Scientist: A phenylalanine, next to last in its chain, marks the site on our target, the antitoxin of a type II RES/Xre toxin-antitoxin system from Acidobacteriaceae. The binder is a nanobody, numbered sequentially rather than by an antibody scheme.

The target is: MSSATTASTAHASENFAYDWKAVEKGIPLSALEKFSAYSDISMKELLEVVIPPRTLKHRRERKEPLSLDESDRLARVARIYELAVRVYGDRDDGREWLTGPKKRFEGRTALSMLRSESGQRVVEEFLYQIDEGVFA

The starting binder is: QVQLVESGGGLVQAGGSLRLSCAASGFTSRIVVMAWYRQAPGKEREWVAAIILTRGKIKYADSVKGRFTISRDNAKNTVYLQMNSLKPEDTAVYYCYVLNGDEYWGQGTQVTVSA

Predicted structure:
């Protein structure tokens, strides 16, 4: 495990850094389960942010990918997850921070804040303060 | 029960030194940041110095760089701020800040630097 670069486990083997092309094309539905397994964020938690369960069922039946907006939200979750892991030092601490209620967010989880662009900015700014050492 | 106990404030002449301490206890999960902020009368609270434990970084505000040193006693969960070459503009209430996923603030300790 500590080839620590396990980091290597975190960095090398899983690529959830979706660029604008992937988002425009529509991220495959299978990415939800893969990201859930990778991050240990439950499918229930992801679906509350990314795509309603009823809509997911419909897309599976039609063999469609995530919509543009749904893909954007998944890409957002993935990016913020990696930032939280970087800030908190490991995957369990990053996930626990992301999924636990915070006083700073008025009792909301950081994950739930990612439903909107404005919520993302608040979460991202906080994490960047720590990551960059720029405290306001 | 989380407690932050600050000490070391006081009155000092310009050019002098003070050492602030913040003893942190009751934390049940990893501490990520230990920091000092300050607030002068009529001003907004401003960051002074931080140790980002998970990143192995120490950072200072430009206004104190070279004069202040933040440090930590690993055995005691205590963070210190050594303040040298103090100026009247350093007069403020100094607050200890600790982050472990939740944020905690001390009650503050007054530092007054006389001309």
């Amino acid at each position: 495990m500590s080839s620590a670069t396990t980091a290597s486990t975190a960095h090398a083997s899983e690529n959830f850094a979706y660029d604008w092309k992937a988002v425009e094309k529509g991220i495959p539905l299978s990415a939800l389960e893969k990201f859930s397994a990778y991050s240990d964020i439950s499918m229930k938690e992801l679906l509350e942010v990314v795509i309603p369960p009823r809509t997911l069922k419909h897309r599976r039946e039609r063999k469609e990918p995530l919509s543009l907006d749904e893909s954007d939200r998944l890409a957002r979750v993935a990016r913020i997850y990696e930032l939280a892991v970087r800030v908190y030092g490991d995957r369990d601490d990053g996930r626990e921070w992301l999924t636990g209620p915070k006083k700073r967010f008025e009792g909301r989880t950081a994950l739930s804040m990612l439903r909107s662009e404005s919520g993302q900015r608040v979460v991202e700014e906080f994490l960047y303060q720590i990551d960059e050492g720029v405290f306001a | 029960q989380v407690q932050l106990v600050e000490s070391g404030g006081g009155l000092v002449q310009a050019g002098g030194s003070l050492r602030l301490s913040c003893a942190a206890s009751g934390f049940t999960s990893r501490i990520v940041v230990m920091a000092w902020y300050r607030q002068a009368p009529g001003k907004e609270r401003e960051w002074v110095a931080a140790i980002i434990l998970t990143r192995g970084k120490i950072k200072y505000a430009d206004s104190v760089k070279g004069r202040f040193t933040i440090s930590r006693d690993n055995a005691k969960n205590t963070v210190y701020l050594q303040m040298n070459s103090l100026k009247p503009e350093d007069t403020a209430v100094y607050y200890c800040y600790v982050l472990n996923g939740d944020e905690y603030w001390g009650q503050g300790t007054q530092v007054t630097v006389s001309a």

Colleague: Every structure and outcome we discuss is computed, not measured. At the start, the binder's CDR1 loop meets target Tyr88, CDR2 and the framework surround target Phe135, and CDR3 covers target Phe126 and Ile130.

Scientist: With p.Ser29Gly in CDR1 and p.Leu99Ile in CDR3, does the binder become less sticky?

Colleague: No, it is predicted to be much stickier, and becomes the incumbent, the design we build on. Binder position 29 makes no lasting contact either way. Ile99, like leucine, rests against target Phe126 and Ile130, but binder Asn100 and Asp102 gain hydrogen bonds to target Tyr88 and Lys103, while binder Lys57 loses one to target Asp131. Isoleucine branches nearer the backbone and may settle CDR3, though this pair alone cannot assign credit.

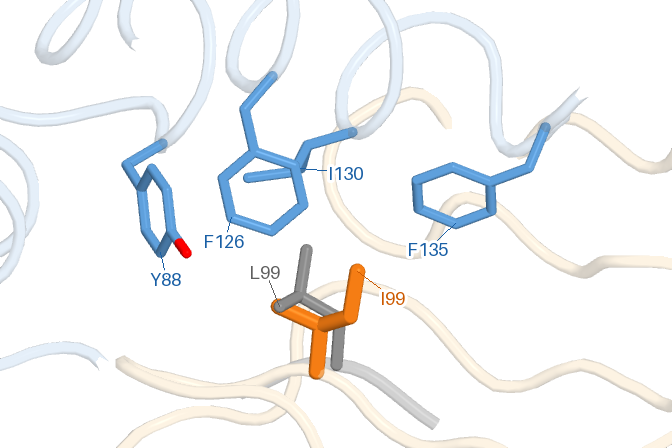
The p.Leu99Ile swap, old side chain gray and new orange, with target Tyr88, Phe126, Ile130 and Phe135 in blue. Each close-up shows one of several predicted models, with close polar atoms joined by dashes; the text goes by what most predictions agree on, which may be fewer bonds.

Scientist: Is binding gained or reduced with p.Asp102Gln in CDR3?

Colleague: Reduced, in the prediction. Binder Asp102 lies along target Lys102 and Lys103, hydrogen bonding to the latter's backbone. Glutamine bonds to target Pro101 instead, and its neighbors lose their backbone bonds to those lysines. A short, acidic side chain probably suits this basic loop better.

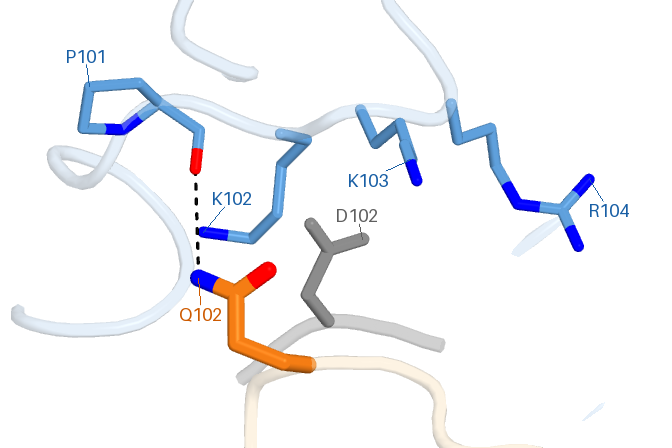
The p.Asp102Gln swap beside target Pro101, Lys102, Lys103 and Arg104.

Scientist: Choose one label for p.Val32Trp with p.Val33Trp in CDR1: beneficial, detrimental or neutral.

Colleague: Detrimental, with a large predicted loss. Binder Val32 touches target Tyr88, and Val33 grazes target Ile130. The tryptophans reach further, to target Asp93, Gly133 and Phe135, but hydrogen bonds from binder Thr54 and Asn100 to target Val87 and Tyr88 disappear. The bulky rings may push the neighboring loops out of place.

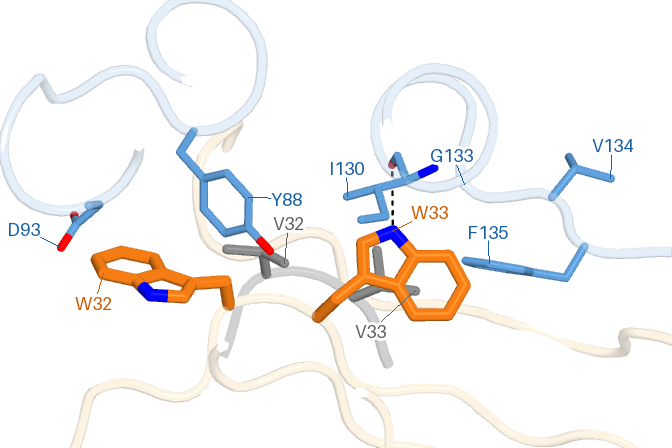
The p.Val32Trp and p.Val33Trp swaps near target Tyr88, Asp93, Ile130 and Phe135.

Scientist: I only have budget for designs that improve binding. Does p.Tyr97Ser with p.Asp102Trp, both in CDR3, qualify?

Colleague: It doesn't; predicted binding falls steeply. Binder Tyr97 skims target Arg104, Phe126 and Phe135, while Asp102 holds the target's lysine loop. The variant has no reliable placement on the target, so there are no new contacts to explain the loss.

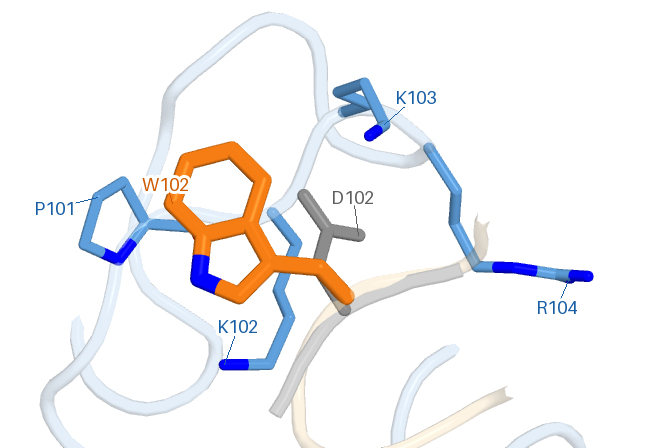
The p.Asp102Trp swap, overlaid on the earlier design's pose, with target Pro101 through Arg104.

Scientist: Is the design with p.Arg30His in CDR1 and p.Ile99Phe in CDR3 a better binder than the incumbent?

Colleague: No, it is modelled as far poorer. Binder Arg30 forms a salt bridge with target Asp93 and bonds to the backbone of target Tyr88; histidine offers only a hydrogen bond to that aspartate. Phenylalanine additionally reaches target Trp97, but binder Asp102 loosens its hold on the lysine loop. Lost charge, added bulk or both could be responsible.

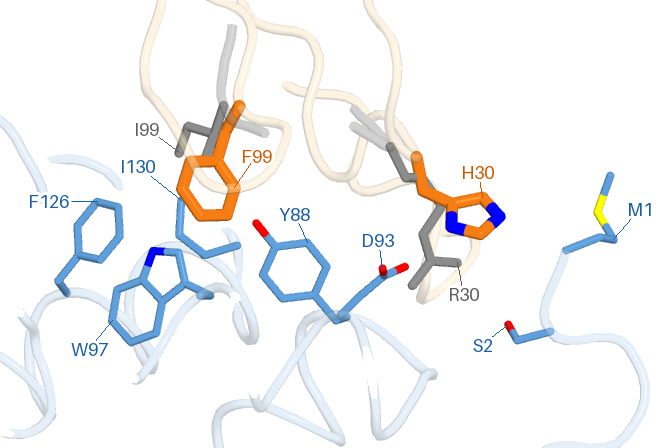
The p.Arg30His and p.Ile99Phe swaps with target Tyr88, Asp93, Trp97, Phe126 and Ile130.

Scientist: With p.Gly101Glu and p.Asp102Tyr in CDR3, does the binder become less sticky?

Colleague: Yes, much less sticky, by prediction. Binder Gly101, Asp102 and Glu103 all give up hydrogen bonds to target Lys102 or Lys103. The new glutamate only brushes target Glu96, Trp97 and Lys102, and the tyrosine hardly reaches target Pro101, so little seems to replace those bonds.

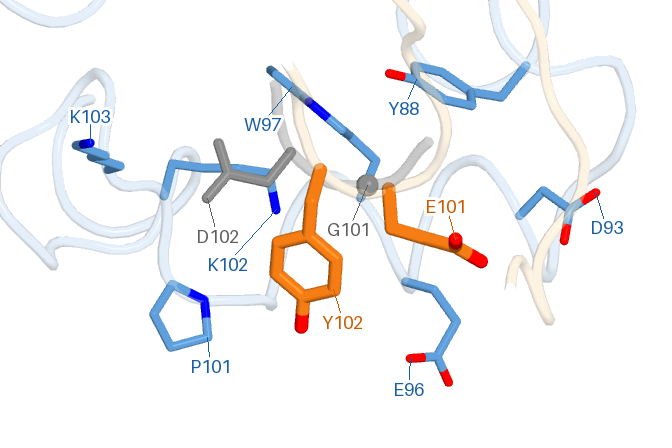
The p.Gly101Glu and p.Asp102Tyr swaps near target Glu96, Trp97, Pro101 and Lys102.

Scientist: Is binding gained or reduced with p.Val32Tyr in CDR1 and p.Tyr97Val in CDR3?

Colleague: Greatly reduced, as computed. Binder Tyr32 keeps valine's contact with target Tyr88 and adds a hydrogen bond to target Asp93, while position 97 stays marginal. Despite further gains elsewhere, binder Asn100, Gly101 and Glu103 lose their backbone bonds to the target, which suggests that the seating of CDR3 matters more.

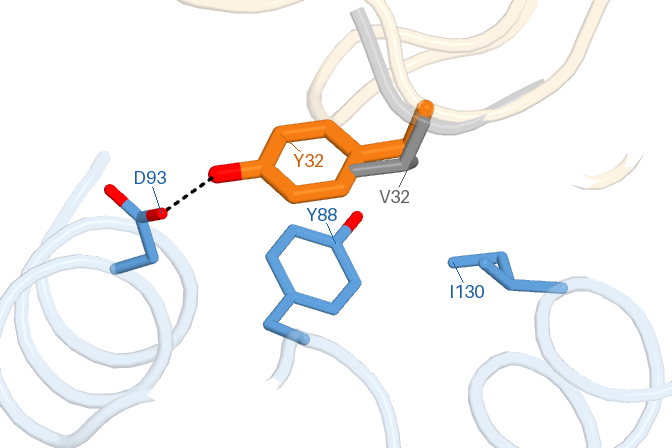
The p.Val32Tyr swap beside target Tyr88, Asp93 and Ile130.

Scientist: Beneficial, detrimental or neutral: which fits p.Tyr97Phe with p.Ile99Leu in CDR3?

Colleague: Strongly detrimental to predicted binding. Both new side chains press against target Phe135, a plausible hydrophobic match. Yet binder Gly101 and Glu103 lose their backbone bonds to target Lys102 and Lys103, so closer contact with the target's tail may come at the lysine loop's expense.

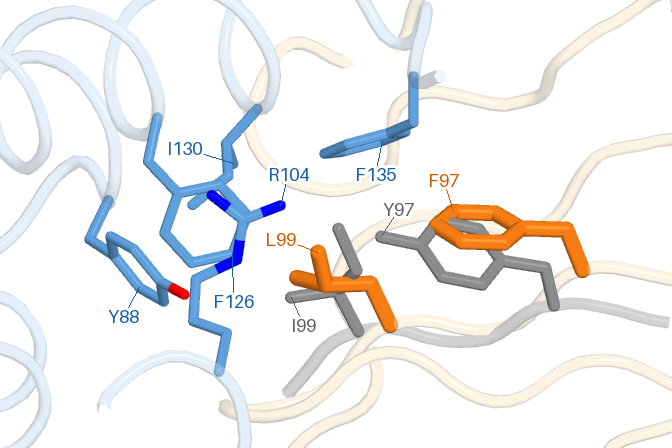
The p.Tyr97Phe and p.Ile99Leu swaps with target Arg104, Phe126, Ile130 and Phe135.

Scientist: Does p.Ile52Phe with p.Arg55Tyr, in CDR2, earn a place in my budget?

Colleague: It doesn't; expected binding goes down. At binder position 52, phenylalanine adds target Ile130 and Phe135 to isoleucine's contact with target Gly133. Tyrosine removes a positive charge near target Arg86 and bonds to its backbone, but forfeits the salt bridge to target Asp131. That bridge may outweigh the gains.

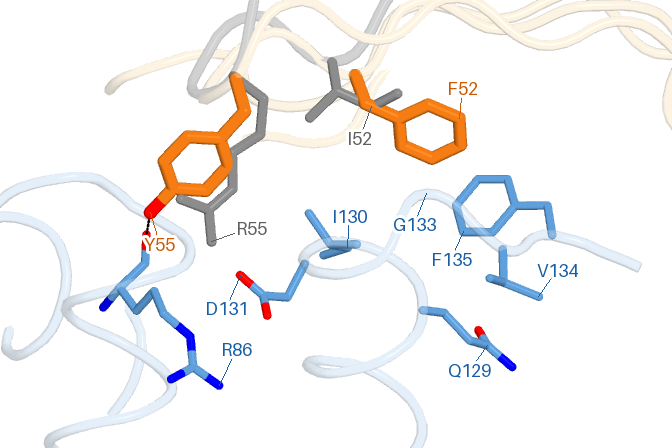
The p.Ile52Phe and p.Arg55Tyr swaps among target Arg86, Ile130, Asp131, Gly133 and Phe135.

Scientist: Do p.Tyr97Arg and p.Tyr104Phe in CDR3 make a better binder than the incumbent?

Colleague: No, a much poorer one in the prediction. Binder Arg97 gains a hydrogen bond to target Gln129 but sits near target Arg104, where repulsion is likely. Binder position 104 loses its faint touch on target Lys103, and the backbone bonds from binder Gly101 and Glu103 go again.

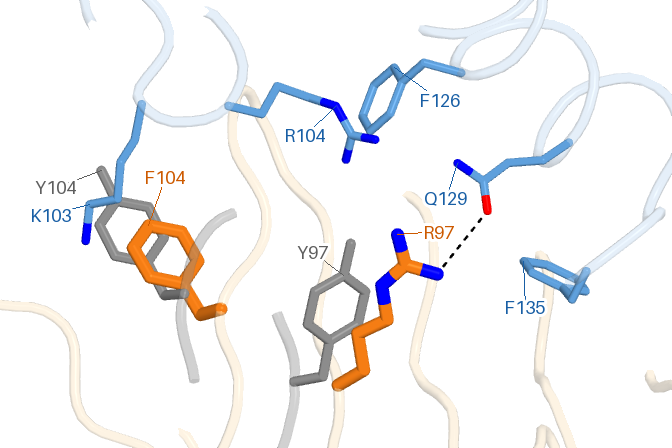
The p.Tyr97Arg and p.Tyr104Phe swaps near target Lys103, Arg104 and Gln129.

Scientist: With p.Lys59Arg in CDR2 and p.Asp102Trp in CDR3, is the binder less sticky?

Colleague: Yes, it is predicted to be less sticky. Binder Arg59 bonds to the backbone of target Glu132, a residue that lysine only skims. Tryptophan, however, leaves the target's lysines for its Pro101, and binder Asn100, Gly101 and Glu103 lose their backbone bonds. This again suggests that aspartate helps seat the loop.

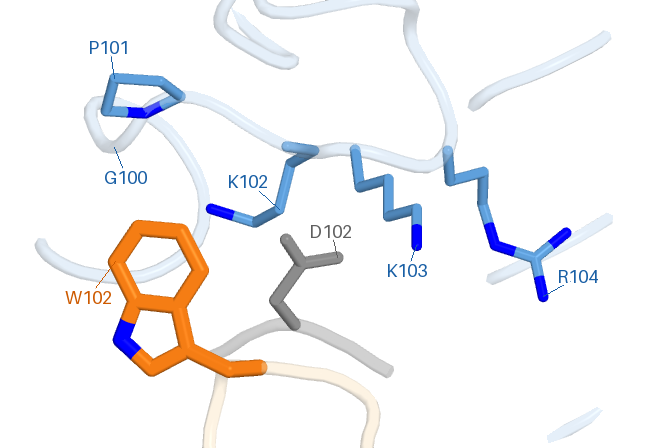
The p.Asp102Trp swap beside target Gly100 through Arg104.

Scientist: Is binding gained or reduced with p.Arg30Lys in CDR1 and p.Ile99Leu in CDR3?

Colleague: Reduced, as modelled. Lysine keeps arginine's contacts and adds a salt bridge to target Asp90, and leucine still covers target Phe126 and Ile130. The cost may lie elsewhere: binder Gly101 and Asp102 lose contacts with target Lys102, and binder Ile52 with target Gly133.

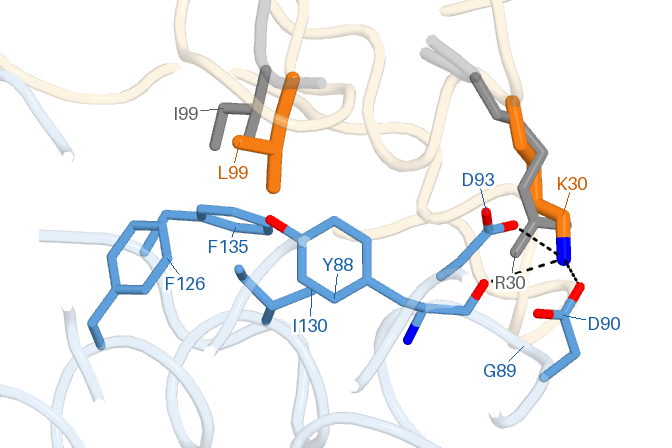
The p.Arg30Lys and p.Ile99Leu swaps with target Asp90, Asp93, Phe126 and Ile130.

Scientist: Choose a label for p.Ile99Leu alone: beneficial, detrimental or neutral.

Colleague: Detrimental to computed binding. Both isomers touch target Phe126 and Ile130, but with leucine, binder Asn100 and Asp102 lose their hydrogen bonds to target Tyr88 and Lys103. This isolates a benefit from isoleucine, probably through the shape it gives the rest of CDR3.

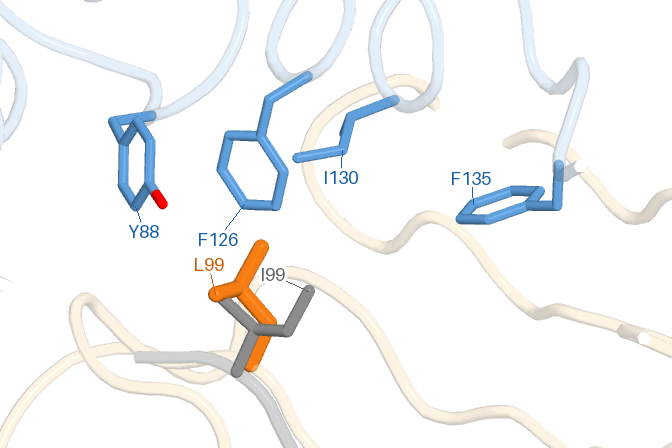
The p.Ile99Leu swap among target Tyr88, Phe126, Ile130 and Phe135.

Scientist: On my budget, does p.Gly101Met in CDR3 qualify?

Colleague: It qualifies; predicted binding goes up, and this becomes the incumbent. Methionine keeps glycine's backbone bond to target Lys102 and lays its side chain against target Tyr88, Asp93, Glu96 and Trp97. A flexible, uncharged chain seems to suit this aromatic patch with acidic edges, even though binder Thr54 loses its bond to target Val87.

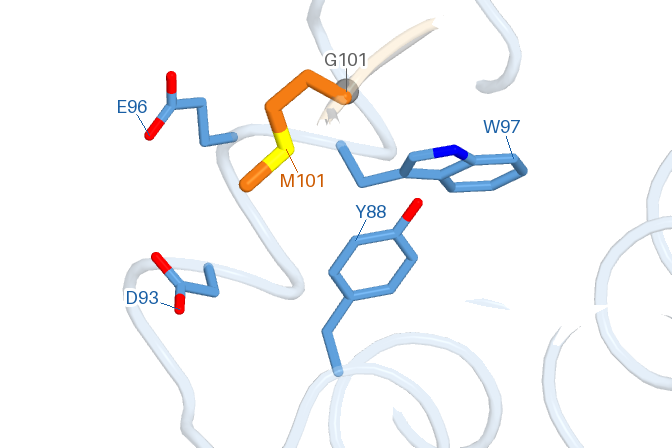
The p.Gly101Met swap with target Tyr88, Asp93, Glu96 and Trp97.

Scientist: Is the design with p.Ile52Asn and p.Arg55Lys in CDR2 a better binder than the incumbent?

Colleague: Yes, it is modelled as better, and both swaps carry forward. Binder position 52 trades contact with target Gly133 for a hydrogen bond to the backbone of target Ile130. Lysine keeps the salt bridge to target Asp131 and lies against that residue, though still near target Arg86. Pairing a small amide with the target's backbone may help, but neither swap is isolated.

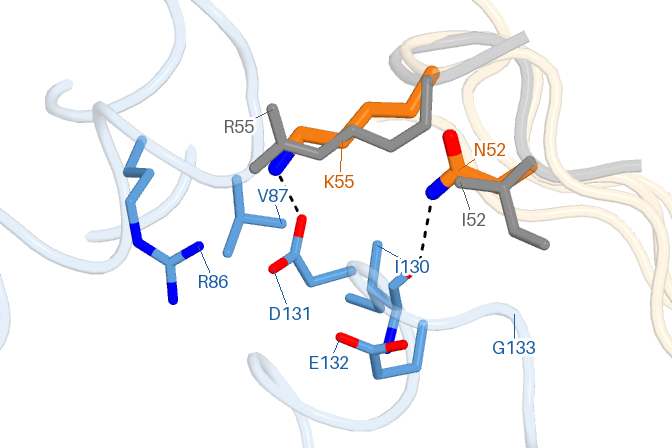
The p.Ile52Asn and p.Arg55Lys swaps near target Arg86, Ile130, Asp131 and Gly133.

Scientist: With p.Lys55Arg in CDR2 and p.Met101Gly in CDR3, does the binder become less sticky?

Colleague: Yes, less sticky, by prediction. Arginine retains the bridge to target Asp131 and adds a bond to the backbone of target Arg86, while glycine vacates the patch around target Tyr88 and Trp97. Given methionine's earlier benefit on its own, its removal is the likelier cause.

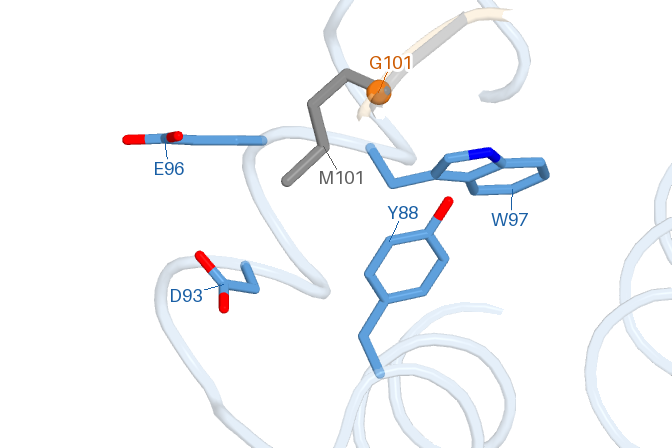
The p.Met101Gly swap beside target Tyr88, Asp93, Glu96 and Trp97.

Scientist: Is binding gained or reduced with p.Asn52Arg and p.Thr54Gly in CDR2?

Colleague: Neither; predicted binding is about unchanged, so the incumbent stays. Arginine keeps the bond to target Ile130, adds bonds to the backbones of target Val87 and Asp131, and forms a salt bridge with the latter. Glycine drops threonine's light touch on target Val87 and Tyr88. The contacts don't explain why the extra bonds bring no gain.

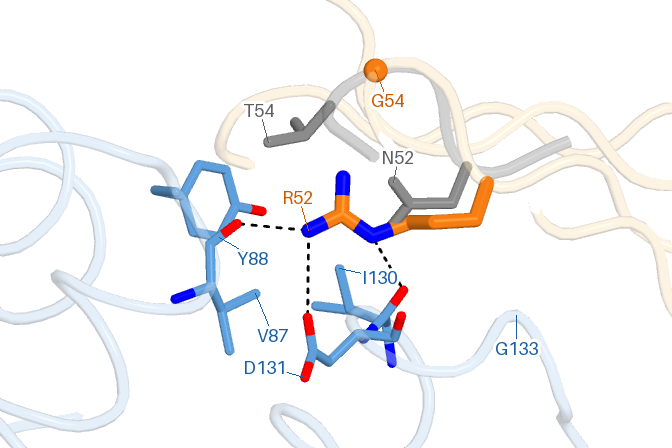
The p.Asn52Arg and p.Thr54Gly swaps with target Val87, Tyr88, Ile130 and Asp131.

Scientist: Which design is best overall?

Colleague: The one carrying p.Ser29Gly, p.Ile52Asn, p.Arg55Lys, p.Leu99Ile and p.Gly101Met, which is predicted to bind far better than the start.

Its sequence is: QVQLVESGGGLVQAGGSLRLSCAASGFTGRIVVMAWYRQAPGKEREWVAAINLTKGKIKYADSVKGRFTISRDNAKNTVYLQMNSLKPEDTAVYYCYVINMDEYWGQGTQVTVSA

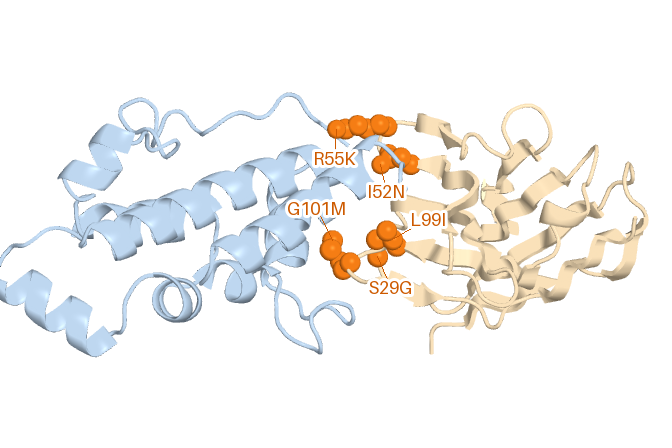
The whole final complex, target pale blue and binder pale orange, with side chains that differ from the start as orange spheres.

Scientist: What does this target want from a binder?

Colleague: The predictions favor a CDR3 whose backbone bonds to target Tyr88, Lys102 and Lys103. In that binder loop, they favor isoleucine at 99 against target Phe126, Ile130 and Phe135, flexible methionine at 101 on the aromatic patch, and short, acidic aspartate at 102 along the lysines. Binder Glu103 pairs with target Arg104.

Elsewhere, the best model has positive side chains at binder positions 30, 55 and 57 facing target Asp93, Asp131 and Glu132, respectively, and a hydrogen bond donor at 52. Binder Val33, Trp47, Ala50 and Tyr97 enclose target Phe135.

The predictions disfavor leucine at binder position 99 and replacing Asp102. Designs with large aromatics at 32 and 33, or without Tyr97, also fare poorly, though that evidence comes only from paired swaps. Above all, they argue against adding side-chain contacts at the expense of CDR3's backbone hydrogen bonds.